The binder covered a face of beta strands, with adjoining helical and loop segments, on a DUF4258 domain-containing protein from Gordonia. This surface was rich in arginine and lysine, interspersed with acidic residues and exposed hydrophobic side chains. All structures and binding effects described here were predicted by computation, and none was measured.

Target sequence: MATRGFWIGEIRASDGVARKLRTKHNLSVEEVRAACVPNQYDRAGWEVDEVHGERLLVETHDAVGWIRVILQPIDVEDGIWQLRTAWRRM

Starting antibody Fv: VH: QVQLVQSGAEVKKPGSSVKVSCKASGGSLNIYGVGWVRQAPGQGLEWVGSVVPLLDLINYARKFQGRVTITADKSSNIAYMELTSLRFEDTAVYYCARDNVDGEGDDDDDDDDYTMVWGQGTTVTVSS VL: QSALTQPPSASGSPGQSVTISCTGTYNDDGGPNIVSWYQQHAGKVPKLMIFETNNRASGVPDRFSGSKSGNTASLTVSGLQAEDEADYYCSSFDGELREAVFGGGTKLTVL

The predicted pose of the binder on its target:
């Protein structure tokens, strides 16, 4: 297979990530969930980073605009992801 | 830190094509939006298009649709913009720019600072 | 379709506040506007100052602020300094057309 399968069923976020998104990106975790779950996105792809390992880059949107999201797998088969960061597209 | 270095100035004839490169160092282009913006002499900024290299997600301003091709080579960390059927009014400085969100997770206050990195610009002159 | 209208010029004396407007012209859907502001000194590359309407980019002094009311976004420069003399552009992304648009630019002169 050229790419690993996935789906987005649940996004978990630490209090620290939630605070950073609100203060630095004017985004709530709830906005990110609403734009991605269940399996809602415009495009997504796997990225392997030497420091952070496997991650999913997600391009999605809501009524305000476009959102990019970085997810780390917790359980790919069950669609459970850890939110690493998100920001709005320029 | 990340730097974008663009290819050198070009002088082209009407009807020909130009391909401008934008090479990143100190960081990857692959997960970021790479935009192309031009500025004709004495004029304002004009968006040409963008790419997200990892996703092969490409958008063009409608004004350039059919004449512009934006690509990226993920392995070499270079983005490209090619403009065909050049006209006198395509004379401009062409910039690449990358949006930038450093850091992930919850353990570094400065790692989520948003900024944008610009290339130095590439002057394209269309003349007979 | 979306167009952003800025005044062609603005001016102020050192220490004063200046506000530059950016008014969206009309598309039929009236969707939310996220506005960015860029500064460009003569002969230099542009620099992002404000993103997401009111958030300062990294390294931008807090005397620069952004706001929005209705179809008009505003960039306010308080405590005006000589180095603030530059061209300022607003920008917005049209989600339906999937294209960005810049305003025409405002030349800010510090008297």
């Amino acid at each position: 297979m050229a790419t690993r399968g996935f789906w987005i069923g649940e996004i978990r976020a630490s209090d620290g990530v939630a605070r950073k998104l609100r203060t630095k990106h004017n985004l709530s975790v709830e906005e990110v969930r609403a734009a991605c779950v269940p399996n809602q996105y415009d495009r997504a792809g796997w990225e392997v980073d030497e420091v952070h390992g496997e991650r999913l880059l997600v391009e999605t949107h809501d009524a305000v605009g476009w959102i990019r999201v970085i997810l780390q797998p917790i359980d790919v088969e069950d669609g459970i992801w850890q939110l690493r960061t998100a920001w709005r597209r320029m | 830190q990340v730097q974008l270095v663009q290819s050198g100035a070009e002088v082209k004839k009407p009807g020909s094509s130009v391909k401008v490169s934008c090479k990143a160092s100190g960081g990857s282009l692959n997960i970021y939006g790479v935009g192309w913006v031009r500025q004709a002499p004495g004029q304002g900024l004009e968006w040409v298009g963008s790419v997200v290299p990892l996703l092969d997600l490409i958008n063009y301003a409608r004004k350039f649709q059919g004449r512009v091709t934006i690509t990226a080579d993920k392995s070499s960390n270079i983005a490209y913009m090619e403009l065909t059927s050049l006209r006198f009014e395509d004379t401009a400085v062409y910039y690449c720019a990358r949006d930038n969100v450093d850091g992930e997770g919850d353990d570094d206050d400065d790692d989520d600072d948003y900024t944008m990195v610009w290339g130095q610009g590439t002057t394209v002159t269309v003349s007979s | 379709q979306s167009a952003l209208t800025q005044p062609p010029s603005a001016s102020g004396s050192p220490g004063q506040s200046v506000t530059i407007s950016c008014t969206g012209t009309y598309n039929d859907d009236g969707g939310p506007n996220i506005v960015s502001w860029y500064q460009q000194h003569a002969g230099k590359v542009p620099k992002l100052m404000i993103f997401e309407t009111n958030n300062r980019a990294s390294g931008v002094p807090d005397r620069f602020s952004g706001s929005k009311s209705g179809n008009t976004a505003s960039l306010t420069v308080s405590g005006l300094q000589a180095e603030d003399e530059a061209d300022y552009y607003c920008s917005s992304f049209d989600g339906e057309l999937r294209e960005a648009v810049f305003g025409g630019g405002t030349k800010l002169t510090v008297l």

Numbering runs sequentially along each chain and follows no antibody scheme. Antibody residues are marked VH or VL, and unmarked residues belong to the target. Each design was built from the current lead, initially the starting Fv, and compared with it.

## Design 1: VH Leu55Phe and VH Asp106Ser

VH Leu55Phe and VH Asp106Ser were evaluated together for their effect on binding, and the prediction was unfavorable. In CDR-H2, VH Leu55 had rested against target Arg43, Ala44 and Leu57, its backbone hydrogen-bonded to Arg43. In CDR-H3, VH Asp106 had hydrogen-bonded to Ser14 and lain against Gly16 and Val17. The variant could not be placed reliably on the target, so the cause remained open. Neither replacement was kept.

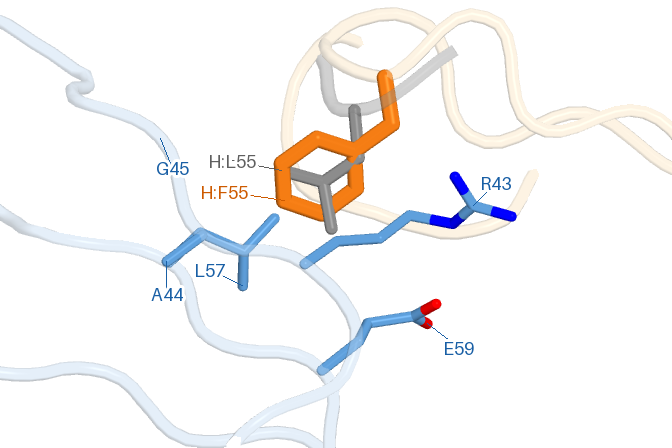
VH Leu55Phe near Arg43, Ala44 and Leu57, with the old side chain in gray, the new one in orange and target residues in blue. Dashes in these pictures mark polar contacts in a single prediction; the text counts only contacts that most of the models share.

## Design 2: VH Leu57Pro and VH Asp108Pro

VH Leu57Pro and VH Asp108Pro, when placed in the current lead, shifted predicted binding sharply for the worse. VH Leu57 had leaned on target Glu59, while VH Asp108 had only grazed Lys20. No dependable binding mode emerged. Proline restricts the backbone and lacks an amide hydrogen, so either replacement may have distorted its loop. Both were dropped.

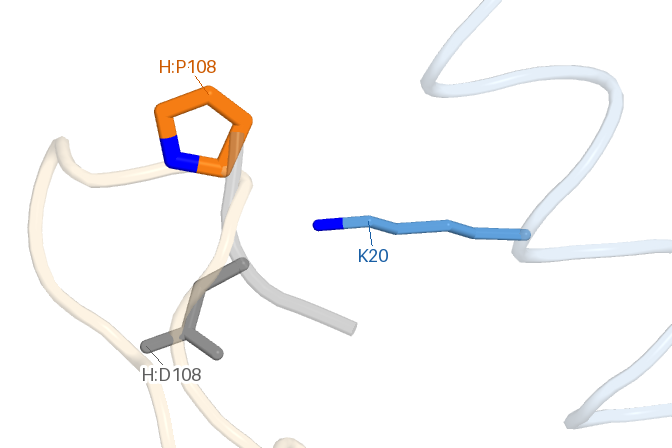
VH Asp108Pro near target Lys20, with the variant laid onto the earlier design's pose.

## Design 3: VH Val101Phe and VL Asn55Lys

VH Val101Phe with VL Asn55Lys was predicted to be affinity-reducing. The CDR-H3 phenylalanine met the same partners as the valine, His25 and Trp87. The CDR-L2 lysine stayed against Asn26 and added a hydrogen bond to the Thr23 backbone. Elsewhere, however, VH Ser50 lost its hydrogen bond to Arg89, and VL Glu52 its bond to the Arg88 backbone. These losses may have outweighed the gains, and the current lead stood.

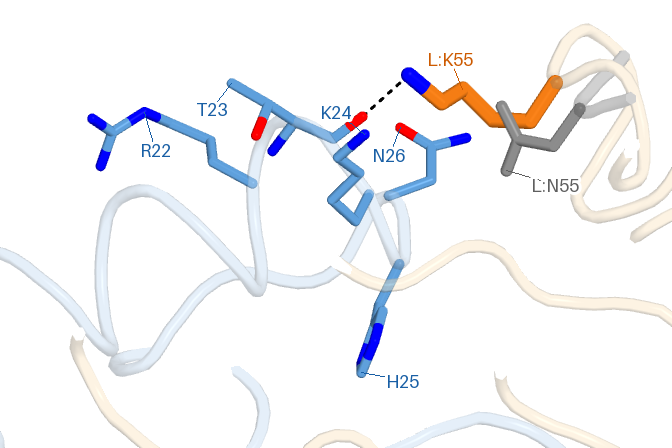
VL Asn55Lys beside target residues Arg22 to Asn26.

## Design 4: VH Leu57Val and VL Asn55Arg

VH Leu57Val and VL Asn55Arg seemed to diminish modelled affinity. The valine kept the contact with Glu59 and also met Arg43. The arginine bonded to the Thr23 backbone but left Asn26. VL Glu52 again lost its bond to Arg88, and the salt bridge from VH Asp113 to Lys24 disappeared. Added positive charge at VL 55 may have suited the basic surface poorly, although neither lysine nor arginine was tested alone. The pair was set aside.

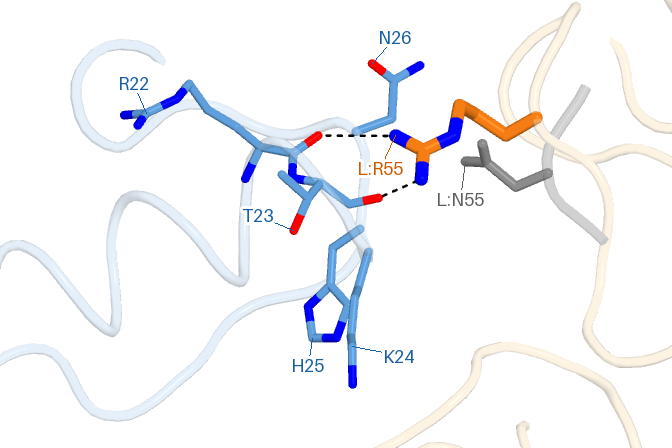
VL Asn55Arg beside target residues Arg22 to Asn26.

## Design 5: VH Leu55Trp and VL Glu52Asp

For VH Leu55Trp with VL Glu52Asp, the computed effect on binding was unfavorable. Tryptophan retained the leucine's packing partners and reached Glu59, but VH 55 and VH Asp56 both lost their backbone hydrogen bonds to Arg43. The aspartate, one carbon shorter than glutamate, only brushed His25 and Arg88, giving up the bond to the Arg88 backbone. Excess bulk, insufficient reach or both could have been responsible. Neither was retained.

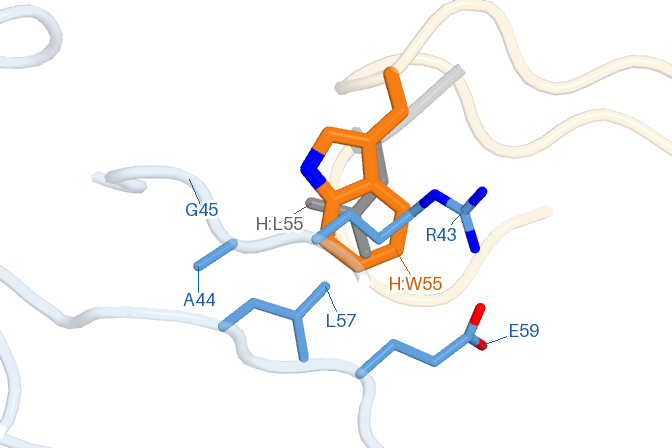
VH Leu55Trp near target Arg43, Ala44, Leu57 and Glu59.

## Design 6: VL Pro32Gly

VL Pro32Gly left predicted binding about where it was. The CDR-L1 proline had sat against Val64, which glycine scarcely reached. VL Ile34 also came away from Val64, while VL Asn55 gained a hydrogen bond to the Lys24 backbone. The Val64 contacts appeared to contribute little, or their loss was compensated. The current lead was unchanged.

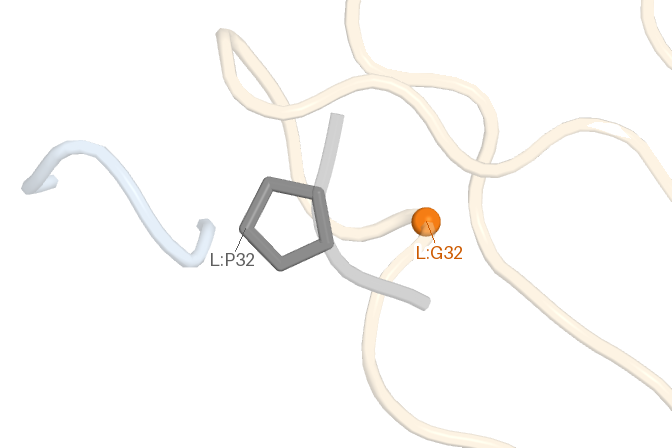
VL Pro32Gly, with the old binder laid onto the new pose and no target residue close enough to be drawn.

## Design 7: VL Ala100Asp

VL Ala100Asp was predicted to be affinity-enhancing. The CDR-L3 alanine had made no lasting contact, whereas aspartate formed a salt bridge with Arg89. That arginine had lain close to VL Arg98 in the starting complex, so a carboxylate plausibly also eased a crowding of positive charges. VL Ile34 gained contact with Met90, and VH Ser50 gave up its hydrogen bond to Arg89. This design became the current lead.

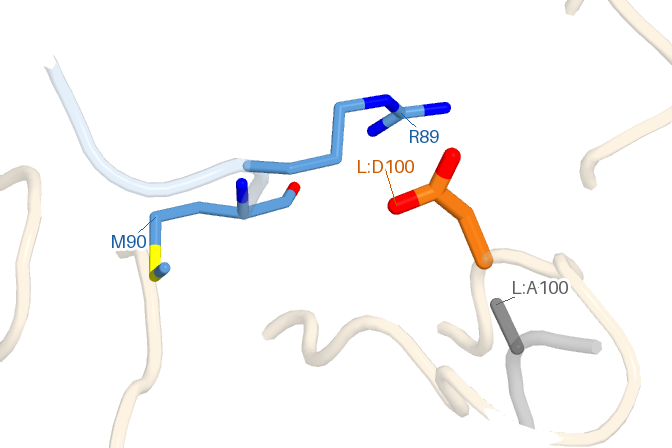
VL Ala100Asp beside target Arg89 and Met90.

## Design 8: VL Asn33Lys and VL Asp100Met

VL Asn33Lys and VL Asp100Met appeared to weaken predicted affinity. Neither residue at VL 33 engaged the target consistently. Methionine at VL 100 settled against Trp66 and Met90 but could not form the Arg89 salt bridge, and the antibody shifted on the target. Hydrophobic contact was probably a poor substitute for the charge pair, though the lysine may have contributed. The current lead kept VL Asn33 and VL Asp100.

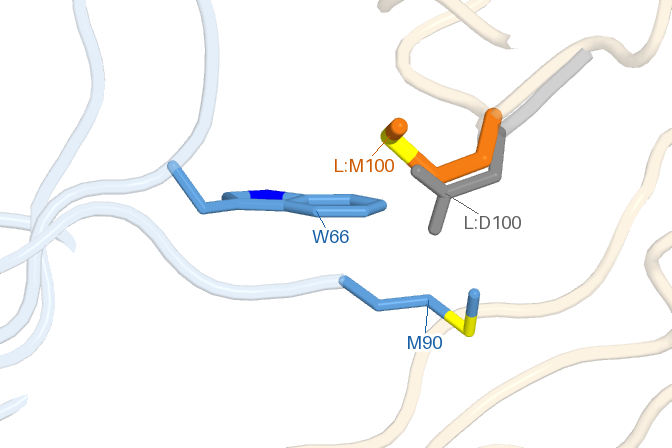
VL Asp100Met near target Trp66 and Met90, with the old binder laid onto the new pose.

## Design 9: VH Glu104Asp and VL Phe93Asn

VH Glu104Asp and VL Phe93Asn were assessed together, and the predicted effect was unfavorable. The CDR-H3 glutamate had formed a salt bridge with Arg55, despite lying near the like-charged Asp49. The shorter aspartate hydrogen-bonded to His52 instead. The CDR-L3 phenylalanine had covered Arg89 and Met90, whereas asparagine made only glancing contact with Trp66 and Met90. Either the lost salt bridge or the lost aromatic surface could explain the decline. Both replacements were discarded.

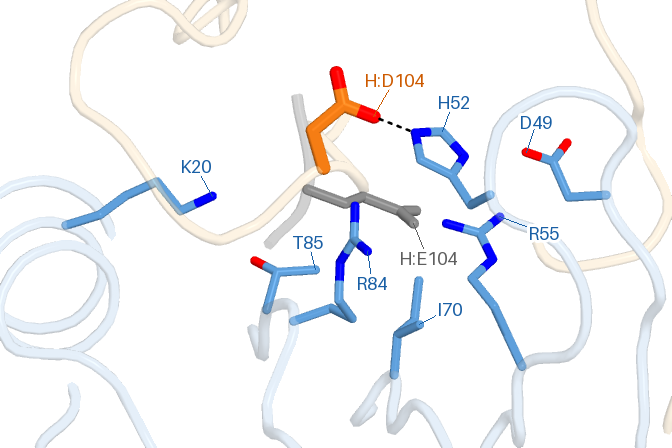
VH Glu104Asp among target Asp49, His52, Arg55 and Arg84.

## Design 10: VH Ile31Ser and VH Asp106Tyr

Introducing VH Ile31Ser and VH Asp106Tyr moved modelled binding strongly in the unfavorable direction. The CDR-H1 isoleucine had packed against target Glu47 and Leu57, and serine offered just a hydrogen bond to Glu47. VH Asp106 had only marginal contact with Arg84 in the current lead, while tyrosine pressed against His52 and Arg84. The pose moved, and VH Leu54 left Gly45 and Glu47. Lost hydrophobic cover, or a bulky neutral ring replacing an acid, may have unseated the antibody. The current lead remained.

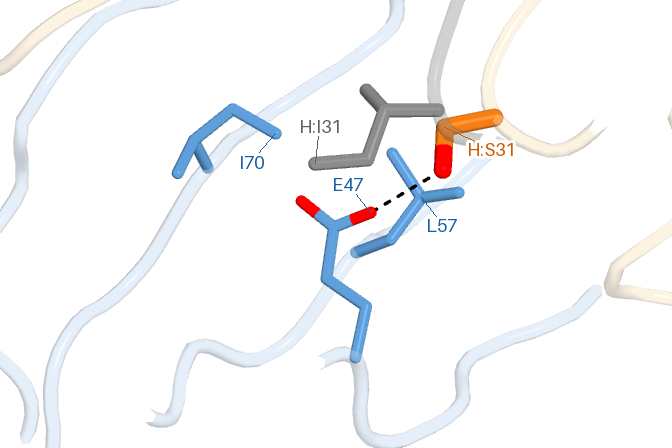
VH Ile31Ser near target Glu47, Leu57 and Ile70.

## Design 11: VL Pro32Gly and VL Gly95Ile

VL Pro32Gly with VL Gly95Ile was computed to be affinity-enhancing. VL Pro32 no longer had a stable contact, and glycine merely skimmed Ala63. In CDR-L3, VL Gly95 had made a backbone hydrogen bond to Trp66, which isoleucine traded for packing against His61 and Gly65. VH Asp99 also regained a salt bridge with Arg68. Since VL Pro32Gly alone had been neutral in an earlier background, the isoleucine was the likelier contributor, though it was not isolated. Both replacements entered the current lead.

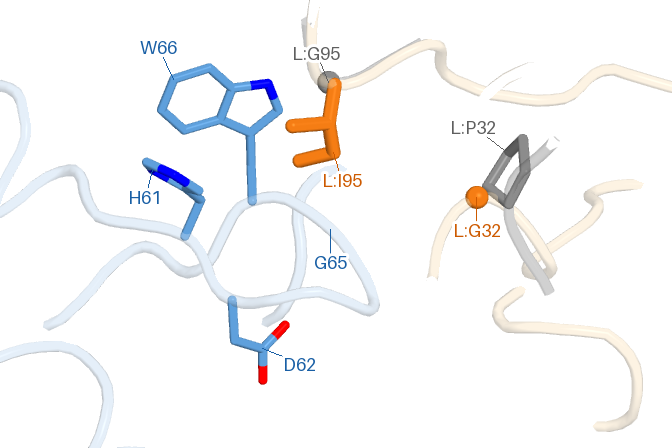
VL Gly95Ile and VL Pro32Gly with target His61, Asp62, Gly65 and Trp66, the old binder laid onto the new pose.

## Design 12: VH Ser28Thr and VH Leu54Thr

VH Ser28Thr and VH Leu54Thr seemed to enhance predicted affinity. VH 28 had no persistent target contact before or after. In CDR-H2, VH Thr54 preserved the leucine's packing against target Glu47 and Leu57 and added a hydrogen bond to Glu47. With both a methyl and a hydroxyl, threonine plausibly matched this half-greasy, half-acidic patch. VH Tyr32 and VH Val52 also engaged Arg68, while VH Asp99 lost its salt bridge there. The pair was carried forward together.

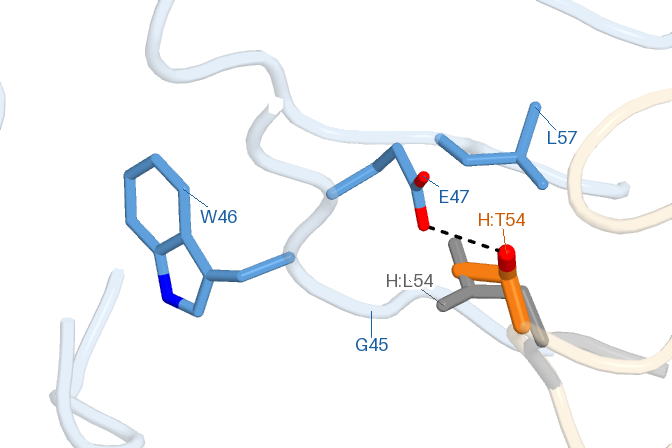
VH Leu54Thr beside target Gly45, Trp46, Glu47 and Leu57.

## Design 13: VH Thr54Met and VL Arg98Trp

The prediction for VH Thr54Met with VL Arg98Trp was strongly unfavorable. Methionine still lay against target Glu47 and Leu57 but lacked the hydrogen bond. In CDR-L3, VL Arg98 had by now formed a salt bridge with Asp42 while resting on Trp66, and tryptophan kept only the Trp66 contact. Both replacements preserved packing and removed a polar interaction, which probably accounted for the large drop. Neither was adopted.

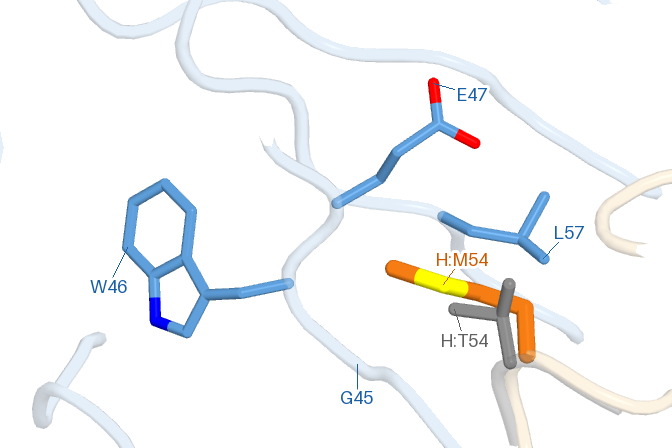
VH Thr54Met beside target Gly45, Trp46, Glu47 and Leu57.

## Design 14: VH Gly105Gln and VL Arg98Ile

VH Gly105Gln and VL Arg98Ile, placed in the current lead, made predicted binding much worse. The CDR-H3 glycine had hydrogen-bonded through its backbone to Lys20 and to the Arg84 backbone. Glutamine lost both interactions and hardly reached His52, suggesting that the snug loop had no room for it. Isoleucine at VL 98, like tryptophan, kept Trp66 but forfeited the Asp42 salt bridge. The current lead was retained.

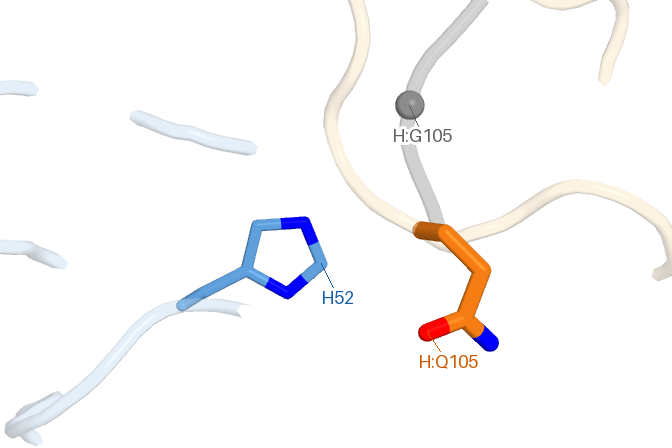
VH Gly105Gln near target His52, with the old binder laid onto the new pose.

## Design 15: VH Val101Ile and VH Asp102Trp

VH Val101Ile with VH Asp102Trp was predicted to be affinity-reducing. VH 101 moved from Trp87 to Met90. VH Asp102 had made a salt bridge with Lys20 and a hydrogen bond to His25, which tryptophan exchanged for packing against His25, Thr85 and Trp87. The pose shifted and contacts with Arg68 were lost, perhaps because the added bulk displaced CDR-H3. Both replacements were left out.

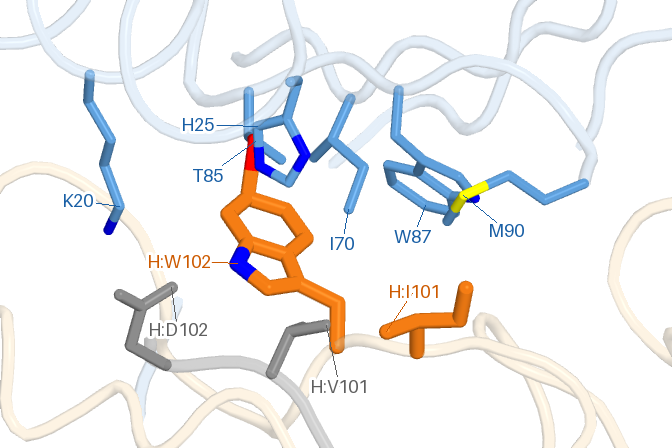
VH Asp102Trp and VH Val101Ile near target Lys20, His25, Trp87 and Met90, with the old binder laid onto the new pose.

## The resulting antibody

Design 12 was the best overall, with a confidently modelled interface and far better predicted binding than the starting Fv. It carried VH Ser28Thr, VH Leu54Thr, VL Pro32Gly, VL Gly95Ile and VL Ala100Asp.

Its sequence: VH: QVQLVQSGAEVKKPGSSVKVSCKASGGTLNIYGVGWVRQAPGQGLEWVGSVVPTLDLINYARKFQGRVTITADKSSNIAYMELTSLRFEDTAVYYCARDNVDGEGDDDDDDDDYTMVWGQGTTVTVSS VL: QSALTQPPSASGSPGQSVTISCTGTYNDDGGGNIVSWYQQHAGKVPKLMIFETNNRASGVPDRFSGSKSGNTASLTVSGLQAEDEADYYCSSFDIELREDVFGGGTKLTVL

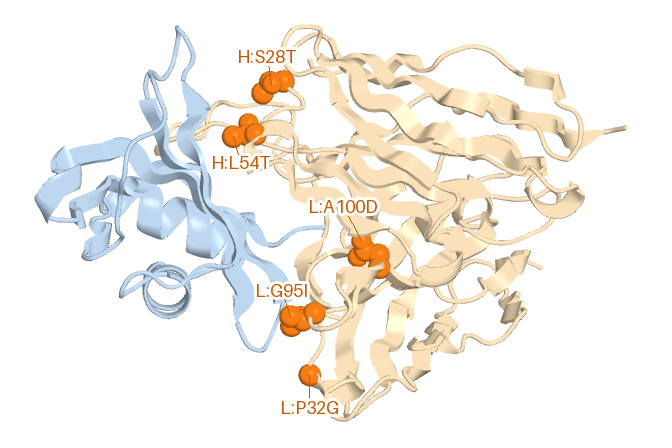
The whole final complex, with the target in pale blue, the binder in pale orange and side chains that differ from the start as orange spheres.

## What the target wanted

The predictions favored charges matched to specific partners. The clearest case was aspartate at VL 100 facing Arg89, the only improvement traced to a single replacement. Paired replacements also supported VH Asp102 at Lys20 and His25, VH Glu104 reaching Arg55 and Arg84, and VL Arg98 opposite Asp42.

Along the strands, the favored side chains were moderate in size: VH Ile31 and VH Leu55 over target Leu57, the hydroxyl-bearing VH Thr54 at Glu47, and VL Ile95 against His61 and Gly65. VL Phe93 supplied an aromatic surface at Trp66, VH Val101 fitted against Trp87, and VH Gly105 let the loop backbone bond to Lys20 and Arg84.

With the caveat that these changes came in pairs, the predictions argued against prolines at VH 57 and 108, large rings at VH 55, 101, 102 and 106, and basic residues at VL 55. They also disfavored shortening VH Glu104 or VL Glu52, and exchanging a salt bridge or side-chain hydrogen bond for hydrophobic bulk.